User: The target is a Knr4/Smi1-like domain-containing protein from Leptotrichia: MVKRMEKYKKFWESVDIEYTEKEGKRKEKSKYYTKELLEKYGVRKYVNLVLDYELIAFKPLLRCKNIDPETNEEGESLFSDLDFSDNVYEYGRKKLIWYSEKIHKQKYGKNAKKKEVNYEVLDSYIPFIEVSSYGSFVYISKETNRIVQFYSYSDLSDESKGVYWKWVKLAENFDEFIEKLYVDPKDNEEMSKEEKEQLTKFVDGLLEQLDEER

The starting design is a 69-residue minibinder: GLDVILTVQSIEFKKEGDKRIAVIRLIDSNGNSHKLDVRLHKETGEITTVSDSKNADIFEFLRELVKRV

Structure prediction before any mutation:
Amino acid sequence: MVKRMEKYKKFWESVDIEYTEKEGKRKEKSKYYTKELLEKYGVRKYVNLVLDYELIAFKPLLRCKNIDPETNEEGESLFSDLDFSDNVYEYGRKKLIWYSEKIHKQKYGKNAKKKEVNYEVLDSYIPFIEVSSYGSFVYISKETNRIVQFYSYSDLSDESKGVYWKWVKLAENFDEFIEKLYVDPKDNEEMSKEEKEQLTKFVDGLLEQLDEER
Amino acid sequence: GLDVILTVQSIEFKKEGDKRIAVIRLIDSNGNSHKLDVRLHKETGEITTVSDSKNADIFEFLRELVKRV
């Protein structure tokens, strides 16, 4: 057992320690996540976790309460892992570029090419975690140290719905975020036979279509 | 058509509240990862699909792929 994970064992009972130690350890120091940067922006108790690992895999899903800052409506965010790889920084910045360009087009319509895109969000947020369950990114706000999550996706089943995005707050800082993660025992229950059959049929159809495109 | 090749990396089945999800992870020939969720909504029985691919051509490819299922 790795001694660093032992320090956090009670908190990380849900961590797949074997996988995380084998596949999630950083092979080289992060290009982006330095001790100085992390401590400056509120990563203190768990700074060494981020410096040492690029992927923390969980056995069950973990949940974190969230809040929509505009409506104060509460929800839950779901995590199957925490991905701190250098790719997350790069793709998380690309997601902010995408967001900036989308709101620019919404604001100016046909006149969008006559105006410069405002990329201020790139200076305001540090991309930090990719959430694999929902294809979304978690950021640290440079101004407040708050941990926020950005969802963006298109409903592939209905083109008329277009593209959606949402921001939610997860925590006031990273250390609080880690402490808020919890397991719901119901998330470990098996799917019913009927549910699995429905998903499997659809997935098999997708795989068949993918093979035919080859 | 796509200039890159998509390969299935893994398929995992998960429960998330009232949703039942098949998470399909794809890797393209440039080494970039993409994710496609197939979501069964327990309350309604509806299946929806969601992707957060960062490549516009791959995203549109997945959208067309889903229509044929």

How does it sit on the target?

Expert: All structures and binding outcomes here are computed, not measured. The binder's strands lay Ile11, Phe13, Val38 and Leu40 against a target helix running through Leu199, Phe202 and Val203. The binder's own helix meets that helix around Leu210, while its fourth strand runs alongside target Tyr153 to Leu156. This design is our first template, and any step that improves on the template replaces it.

User: Binder Phe13, in the first strand, rests on target Leu199. With Phe13→Glu, would binding get stronger?

Expert: No, it is predicted to weaken. No reliable pose emerges, but a charge probably suits this hydrophobic spot poorly.

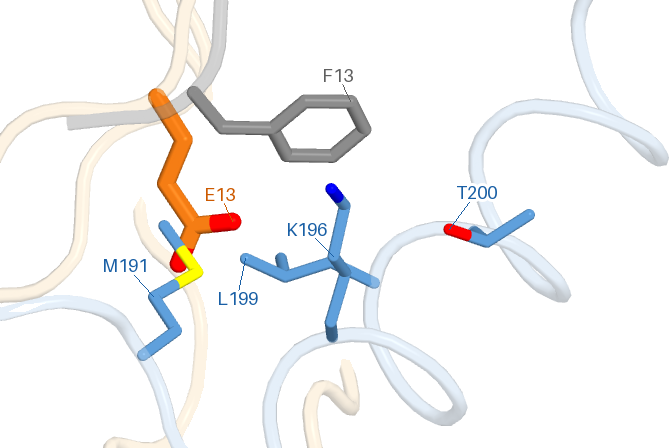
Phe13→Glu laid onto the template's pose, with the old side chain gray, the new one orange, and target Met191, Lys196, Leu199 and Thr200 blue. These views use one predicted model apiece and draw its polar contacts as dashes; the text goes by what most predictions agree on, which may be fewer bonds.

User: Phe59, in the binder's helix, lies against target Ser154 and Leu156. After Phe59→Asn, does binding go down?

Expert: No, predicted binding rises greatly, and this becomes the template. Asn59 only grazes those residues, but binder Ser51 now pairs backbones with target Ser154, binder Leu62 reaches target Leu156, and binder Arg63 hydrogen-bonds to the backbone of target Asp155. Binder Thr49 leaves target Phe202. Removing the bulky ring probably lets its neighbours settle closer.

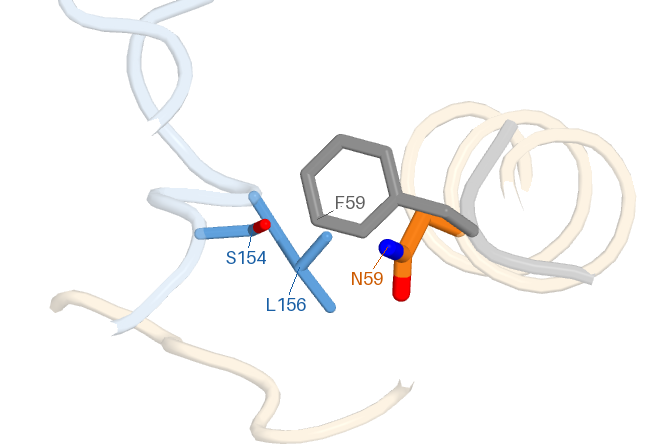
Phe59→Asn beside target Ser154 and Leu156, with the old binder laid onto the new pose.

User: Binder Lys15 hydrogen-bonds to the target backbone at Lys186 and Glu189, and binder Leu62 touches target Leu156. Does a variant with Lys15→Tyr and Leu62→Ala lose affinity?

Expert: Yes, predicted affinity falls sharply, and the pose is uncertain. Losing lysine's hydrogen bonds or leucine's packing could each hurt; this step cannot separate them.

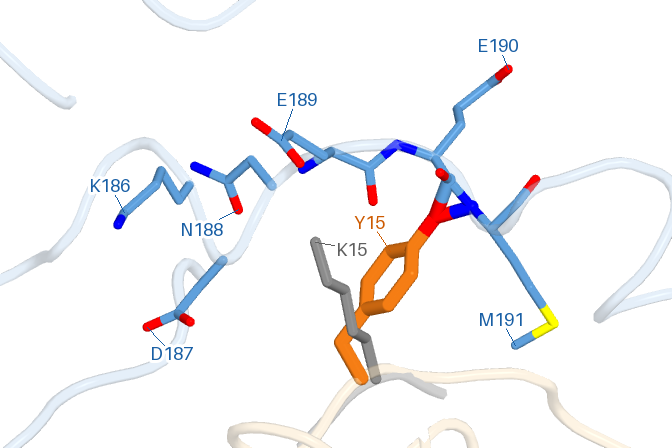
Lys15→Tyr beside target Lys186 through Met191.

User: Binder Thr49, in the fourth strand, touches target Leu156 and makes backbone hydrogen bonds to it and Ser157. With Thr49→Leu, would the binder hold more firmly?

Expert: No, less firmly, the prediction says. Leucine keeps those contacts and adds target Phe202, but binder Arg63 loses its bond to target Asp155. The extra bulk may disturb the neighbouring fit.

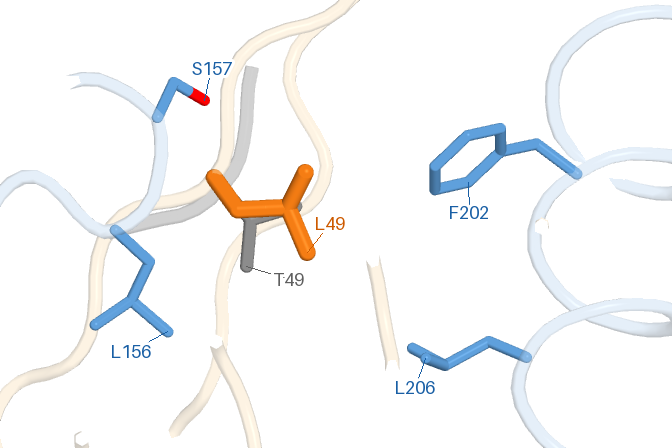
Thr49→Leu with target Leu156, Ser157, Phe202 and Leu206.

User: The binder's loop residue Lys54 touches target Trp98, and its helical Arg68 touches target Gln209 and forms a salt bridge with Glu213. Would Lys54→Arg plus Arg68→Gln strengthen binding?

Expert: No, it is expected to weaken. The Trp98 and Gln209 contacts survive, but the salt bridge goes, and binder Leu6 and Leu65 leave target Leu210 and Glu213, respectively. The lost charge is a plausible cause, though neither substitution is isolated.

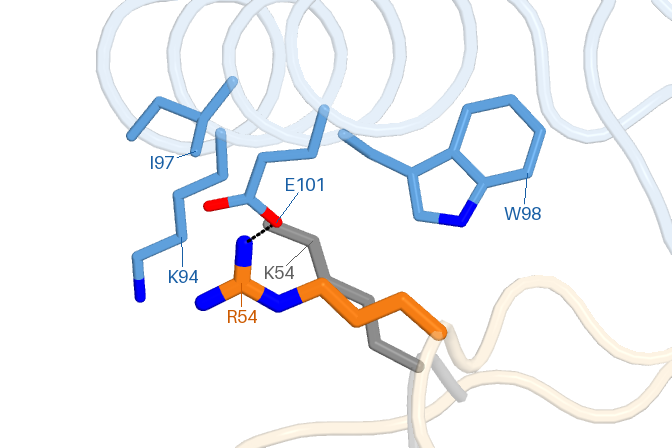
Lys54→Arg with target Lys94, Ile97, Trp98 and Glu101.

User: Binder Arg25, in the second strand, has no lasting target contact, while Arg68 has that salt bridge. After Arg25→Pro and Arg68→Ser, does binding drop?

Expert: Yes, computed binding drops. Pro25 makes no steady contact, and Ser68 keeps target Gln209 without the bridge. Binder Arg39 gains a hydrogen bond to target Tyr134, while binder Leu6 loses target Leu210. The missing charge may matter again, or proline may distort the strand.

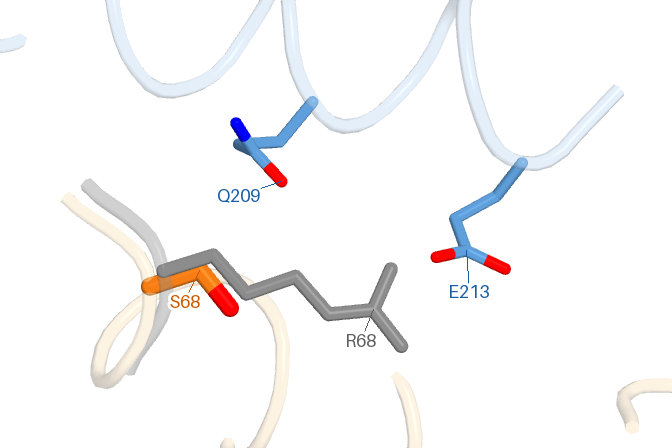
Arg68→Ser with target Gln209 and Glu213.

User: Gly17, in a binder loop, brushes target Leu61, Arg63, Leu78 and Asp187. Does Gly17→Asn cost affinity?

Expert: Yes, predicted affinity is lost. Asparagine hydrogen-bonds to the target's Arg63, but binder Leu65 loses target Glu213. The contacts offer no clear explanation; the loop may need glycine's flexibility.

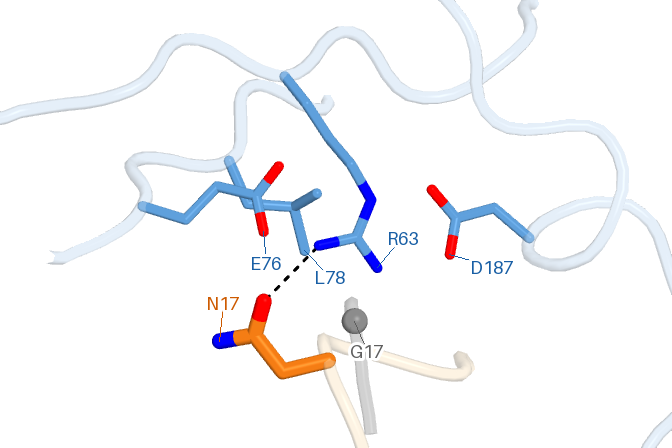
Gly17→Asn with target Arg63, Glu76, Leu78 and Asp187.

User: Binder Asn59 sits lightly against target Ser154 and Leu156. Would Asn59→Ser give a firmer hold?

Expert: No, the modelled hold loosens. Serine skims only Leu156, and binder Leu62 loses that residue. Asparagine may be a useful middle size, with phenylalanine too large and serine too small.

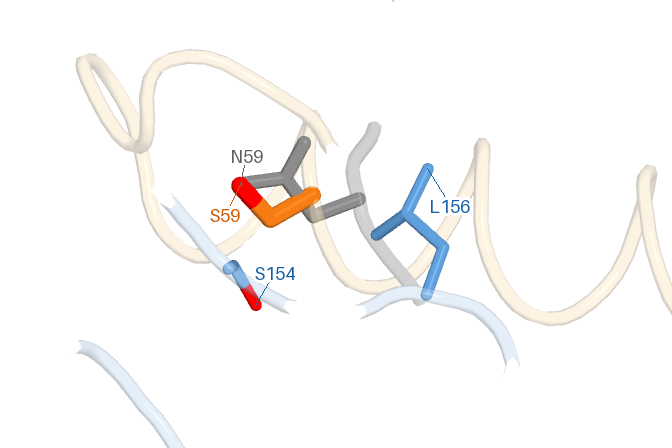
Asn59→Ser with target Ser154 and Leu156.

User: Binder Ile21, in the second strand, hardly reaches target Met191 and Leu199. Would Ile21→Val make binding stronger?

Expert: No, predicted binding stays about the same, so the template keeps isoleucine. Valine makes the same faint contacts, suggesting the missing methyl group contributes little.

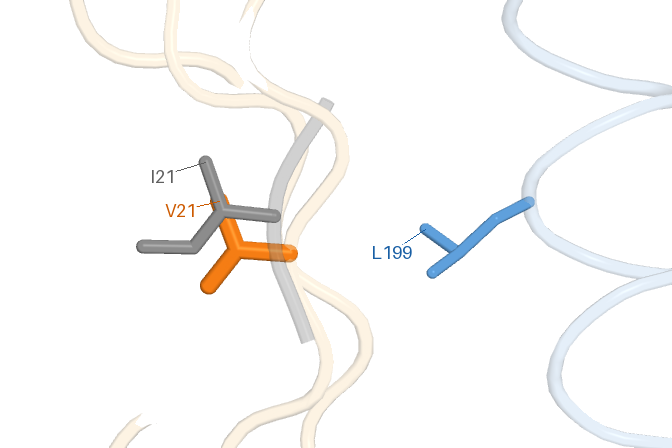
Ile21→Val near target Leu199.

User: Binder Ser51 pairs backbones with target Ser154, and both Ser51 and the binder's helical Val66 touch target Leu156. After Ser51→Ile and Val66→Asn, does binding go down?

Expert: Yes, it falls steeply in the prediction, with no dependable pose. Isoleucine might crowd the strand pairing, or asparagine might put a polar group into hydrophobic packing.

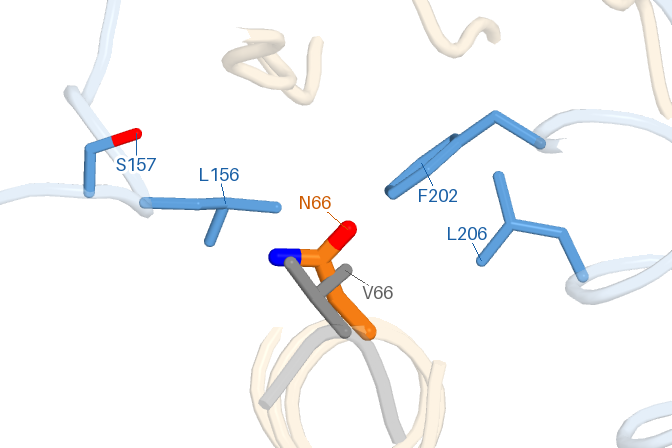
Val66→Asn with target Leu156, Ser157, Phe202 and Leu206.

User: Binder Arg63 bonds to the backbone of target Asp155 and lies against Leu156 and Glu159. Does the Arg63→Lys variant lose affinity?

Expert: Yes, computed affinity declines. Lysine forms a salt bridge with Glu159 but gives up Asp155 and Leu156, and binder Leu62 and Leu65 lose target Leu156 and Glu213, respectively. Arginine's reach and hydrogen bonding apparently matter beyond its charge.

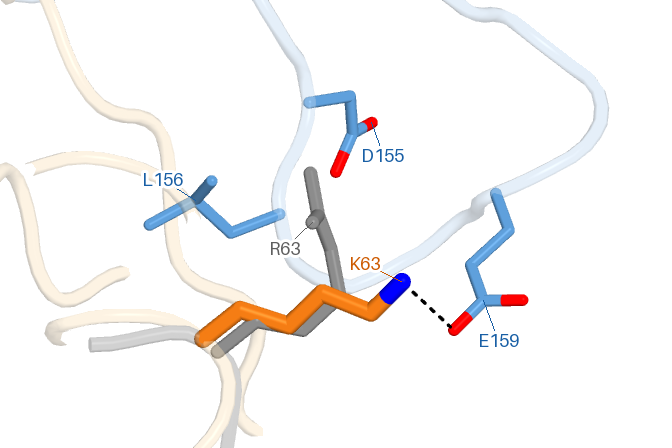
Binder Arg63→Lys with target Asp155, Leu156 and Glu159.

User: Binder Arg20, in the second strand, touches target Met191 and forms a salt bridge with Glu195. With Arg20→Met, would the binder hold more firmly?

Expert: No, it is predicted to hold less firmly. Methionine touches both but cannot pair charges. Binder Lys42 takes up a bridge to Glu195 and binder Phe13 and Ala22 gain packing, yet binder Leu40 loses target Leu199 and binder Arg63 its Asp155 bond. The rearrangement seems not to replace arginine's contribution.

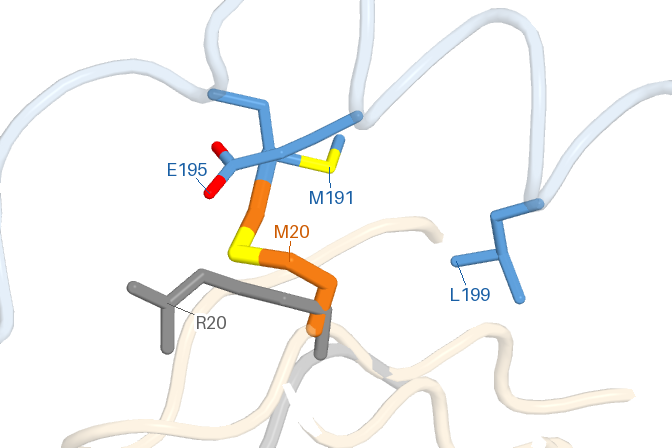
Arg20→Met with target Met191, Glu195 and Leu199.

User: Binder Leu40, in the third strand, nestles against target Glu195, Gln198 and Leu199. Would Leu40→Phe strengthen binding?

Expert: No, modelled binding weakens. The ring keeps the same partners and binder Lys14 gains a hydrogen bond to target Ser132, but binder Arg63 loses its Asp155 bond. Leucine's shape may simply fit better.

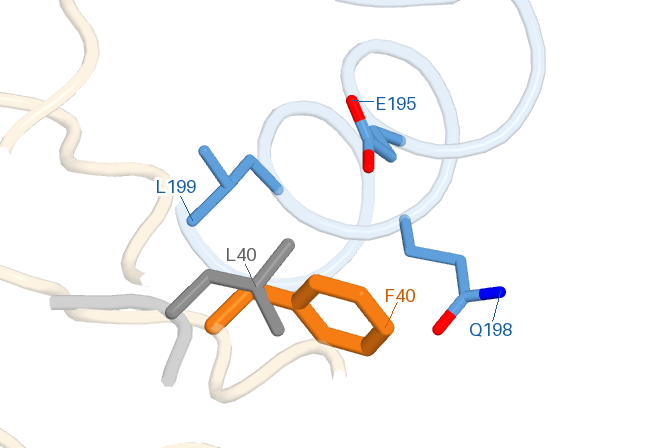
Leu40→Phe with target Glu195, Gln198 and Leu199.

User: At that same site, does binding go down after Leu40→Arg?

Expert: Yes, it is expected to. Arginine hydrogen-bonds to target Gln198 and keeps Leu199 but leaves Glu195, while binder Phe13 and Lys15 gain contacts with target Met191 and Glu190. Together, both substitutions suggest a preference for a medium-sized aliphatic side chain.

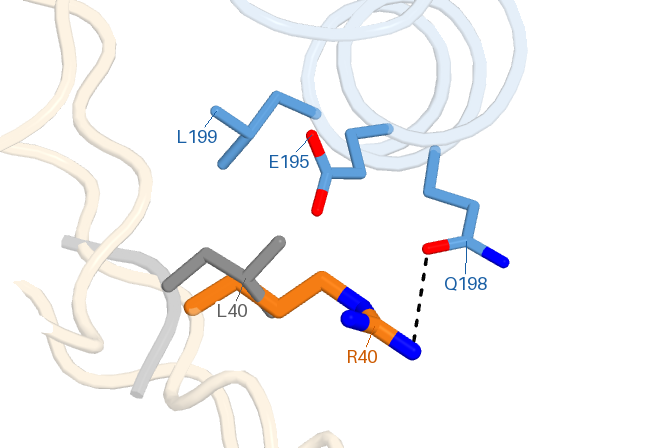
Leu40→Arg with target Glu195, Gln198 and Leu199.

User: Binder Ser33, in the third strand, has no steady partner, and binder Lys54 touches target Trp98. Does a variant with Ser33→Arg and Lys54→Gln lose affinity?

Expert: No, it gains predicted affinity, and both substitutions join the template. Arg33 meets target Tyr91 and forms a salt bridge with Glu130, while Gln54 keeps Trp98. Binder Lys14 bonds to target Ser132, and binder Asp52 touches target Gly135. The new bridge may help, but neither substitution can be credited alone.

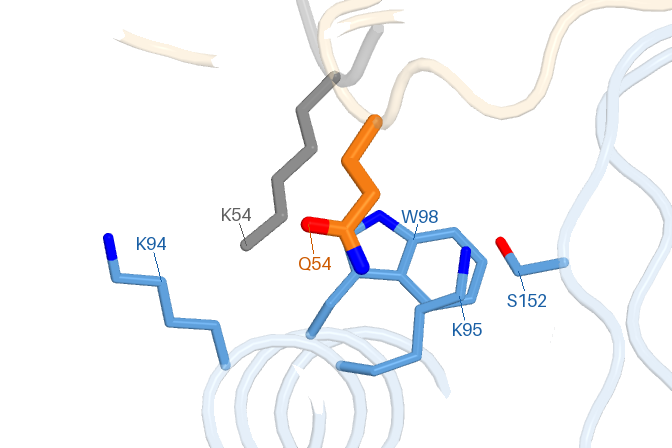
Lys54→Gln with target Lys94, Lys95, Trp98 and Ser152.

User: Binder Val50, in the fourth strand, rests on target Tyr153. Would Val50→Leu give a firmer hold?

Expert: Yes, the predicted hold is firmer, and the template takes it. Leucine keeps Tyr153 and reaches target Asp155, probably covering the strand better through its extra length. Binder Gly17 and Arg39 also gain hydrogen bonds to target Asp187 and Tyr134, respectively.

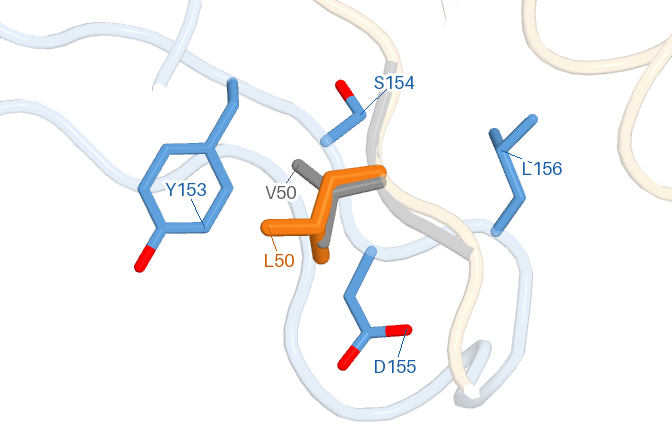
Val50→Leu with target Tyr153 through Leu156.

User: Which design is best overall?

Expert: The one carrying Ser33→Arg, Val50→Leu, Lys54→Gln and Phe59→Asn, predicted to bind far better than the start: GLDVILTVQSIEFKKEGDKRIAVIRLIDSNGNRHKLDVRLHKETGEITTLSDSQNADINEFLRELVKRV

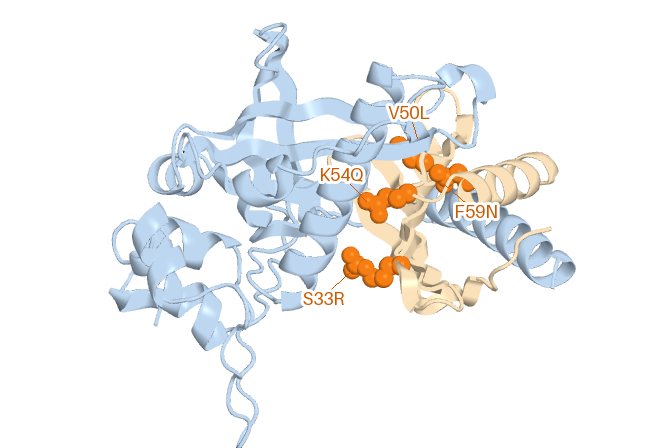
The final complex, with the target pale blue, the binder pale orange and side chains that differ from the start as orange spheres.

User: What does this target want from a binder?

Expert: The predictions favor hydrophobic cover for the target helix from Leu199 to Leu210, supplied by binder Ile11, Phe13, Val38, Leu40, Leu65 and Val69. Binder Arg20 and Arg68 flank it, pairing with target Glu195 and Glu213.

They also favor backbone pairing from binder Thr49 and Ser51 to target Leu156 and Ser154, supported on the binder by leucine at 50, asparagine at 59, arginine at 63 and nonpolar side chains at 62 and 66. Binder Arg33 and Gln54 are favored as a pair.

They disfavor charge at binder positions 13 and 40, extra bulk at 40, 49 and 59, serine at 59, asparagine at 17, and giving up the interface arginines. An added contact alone does not ensure better predicted binding, especially when existing ones are lost.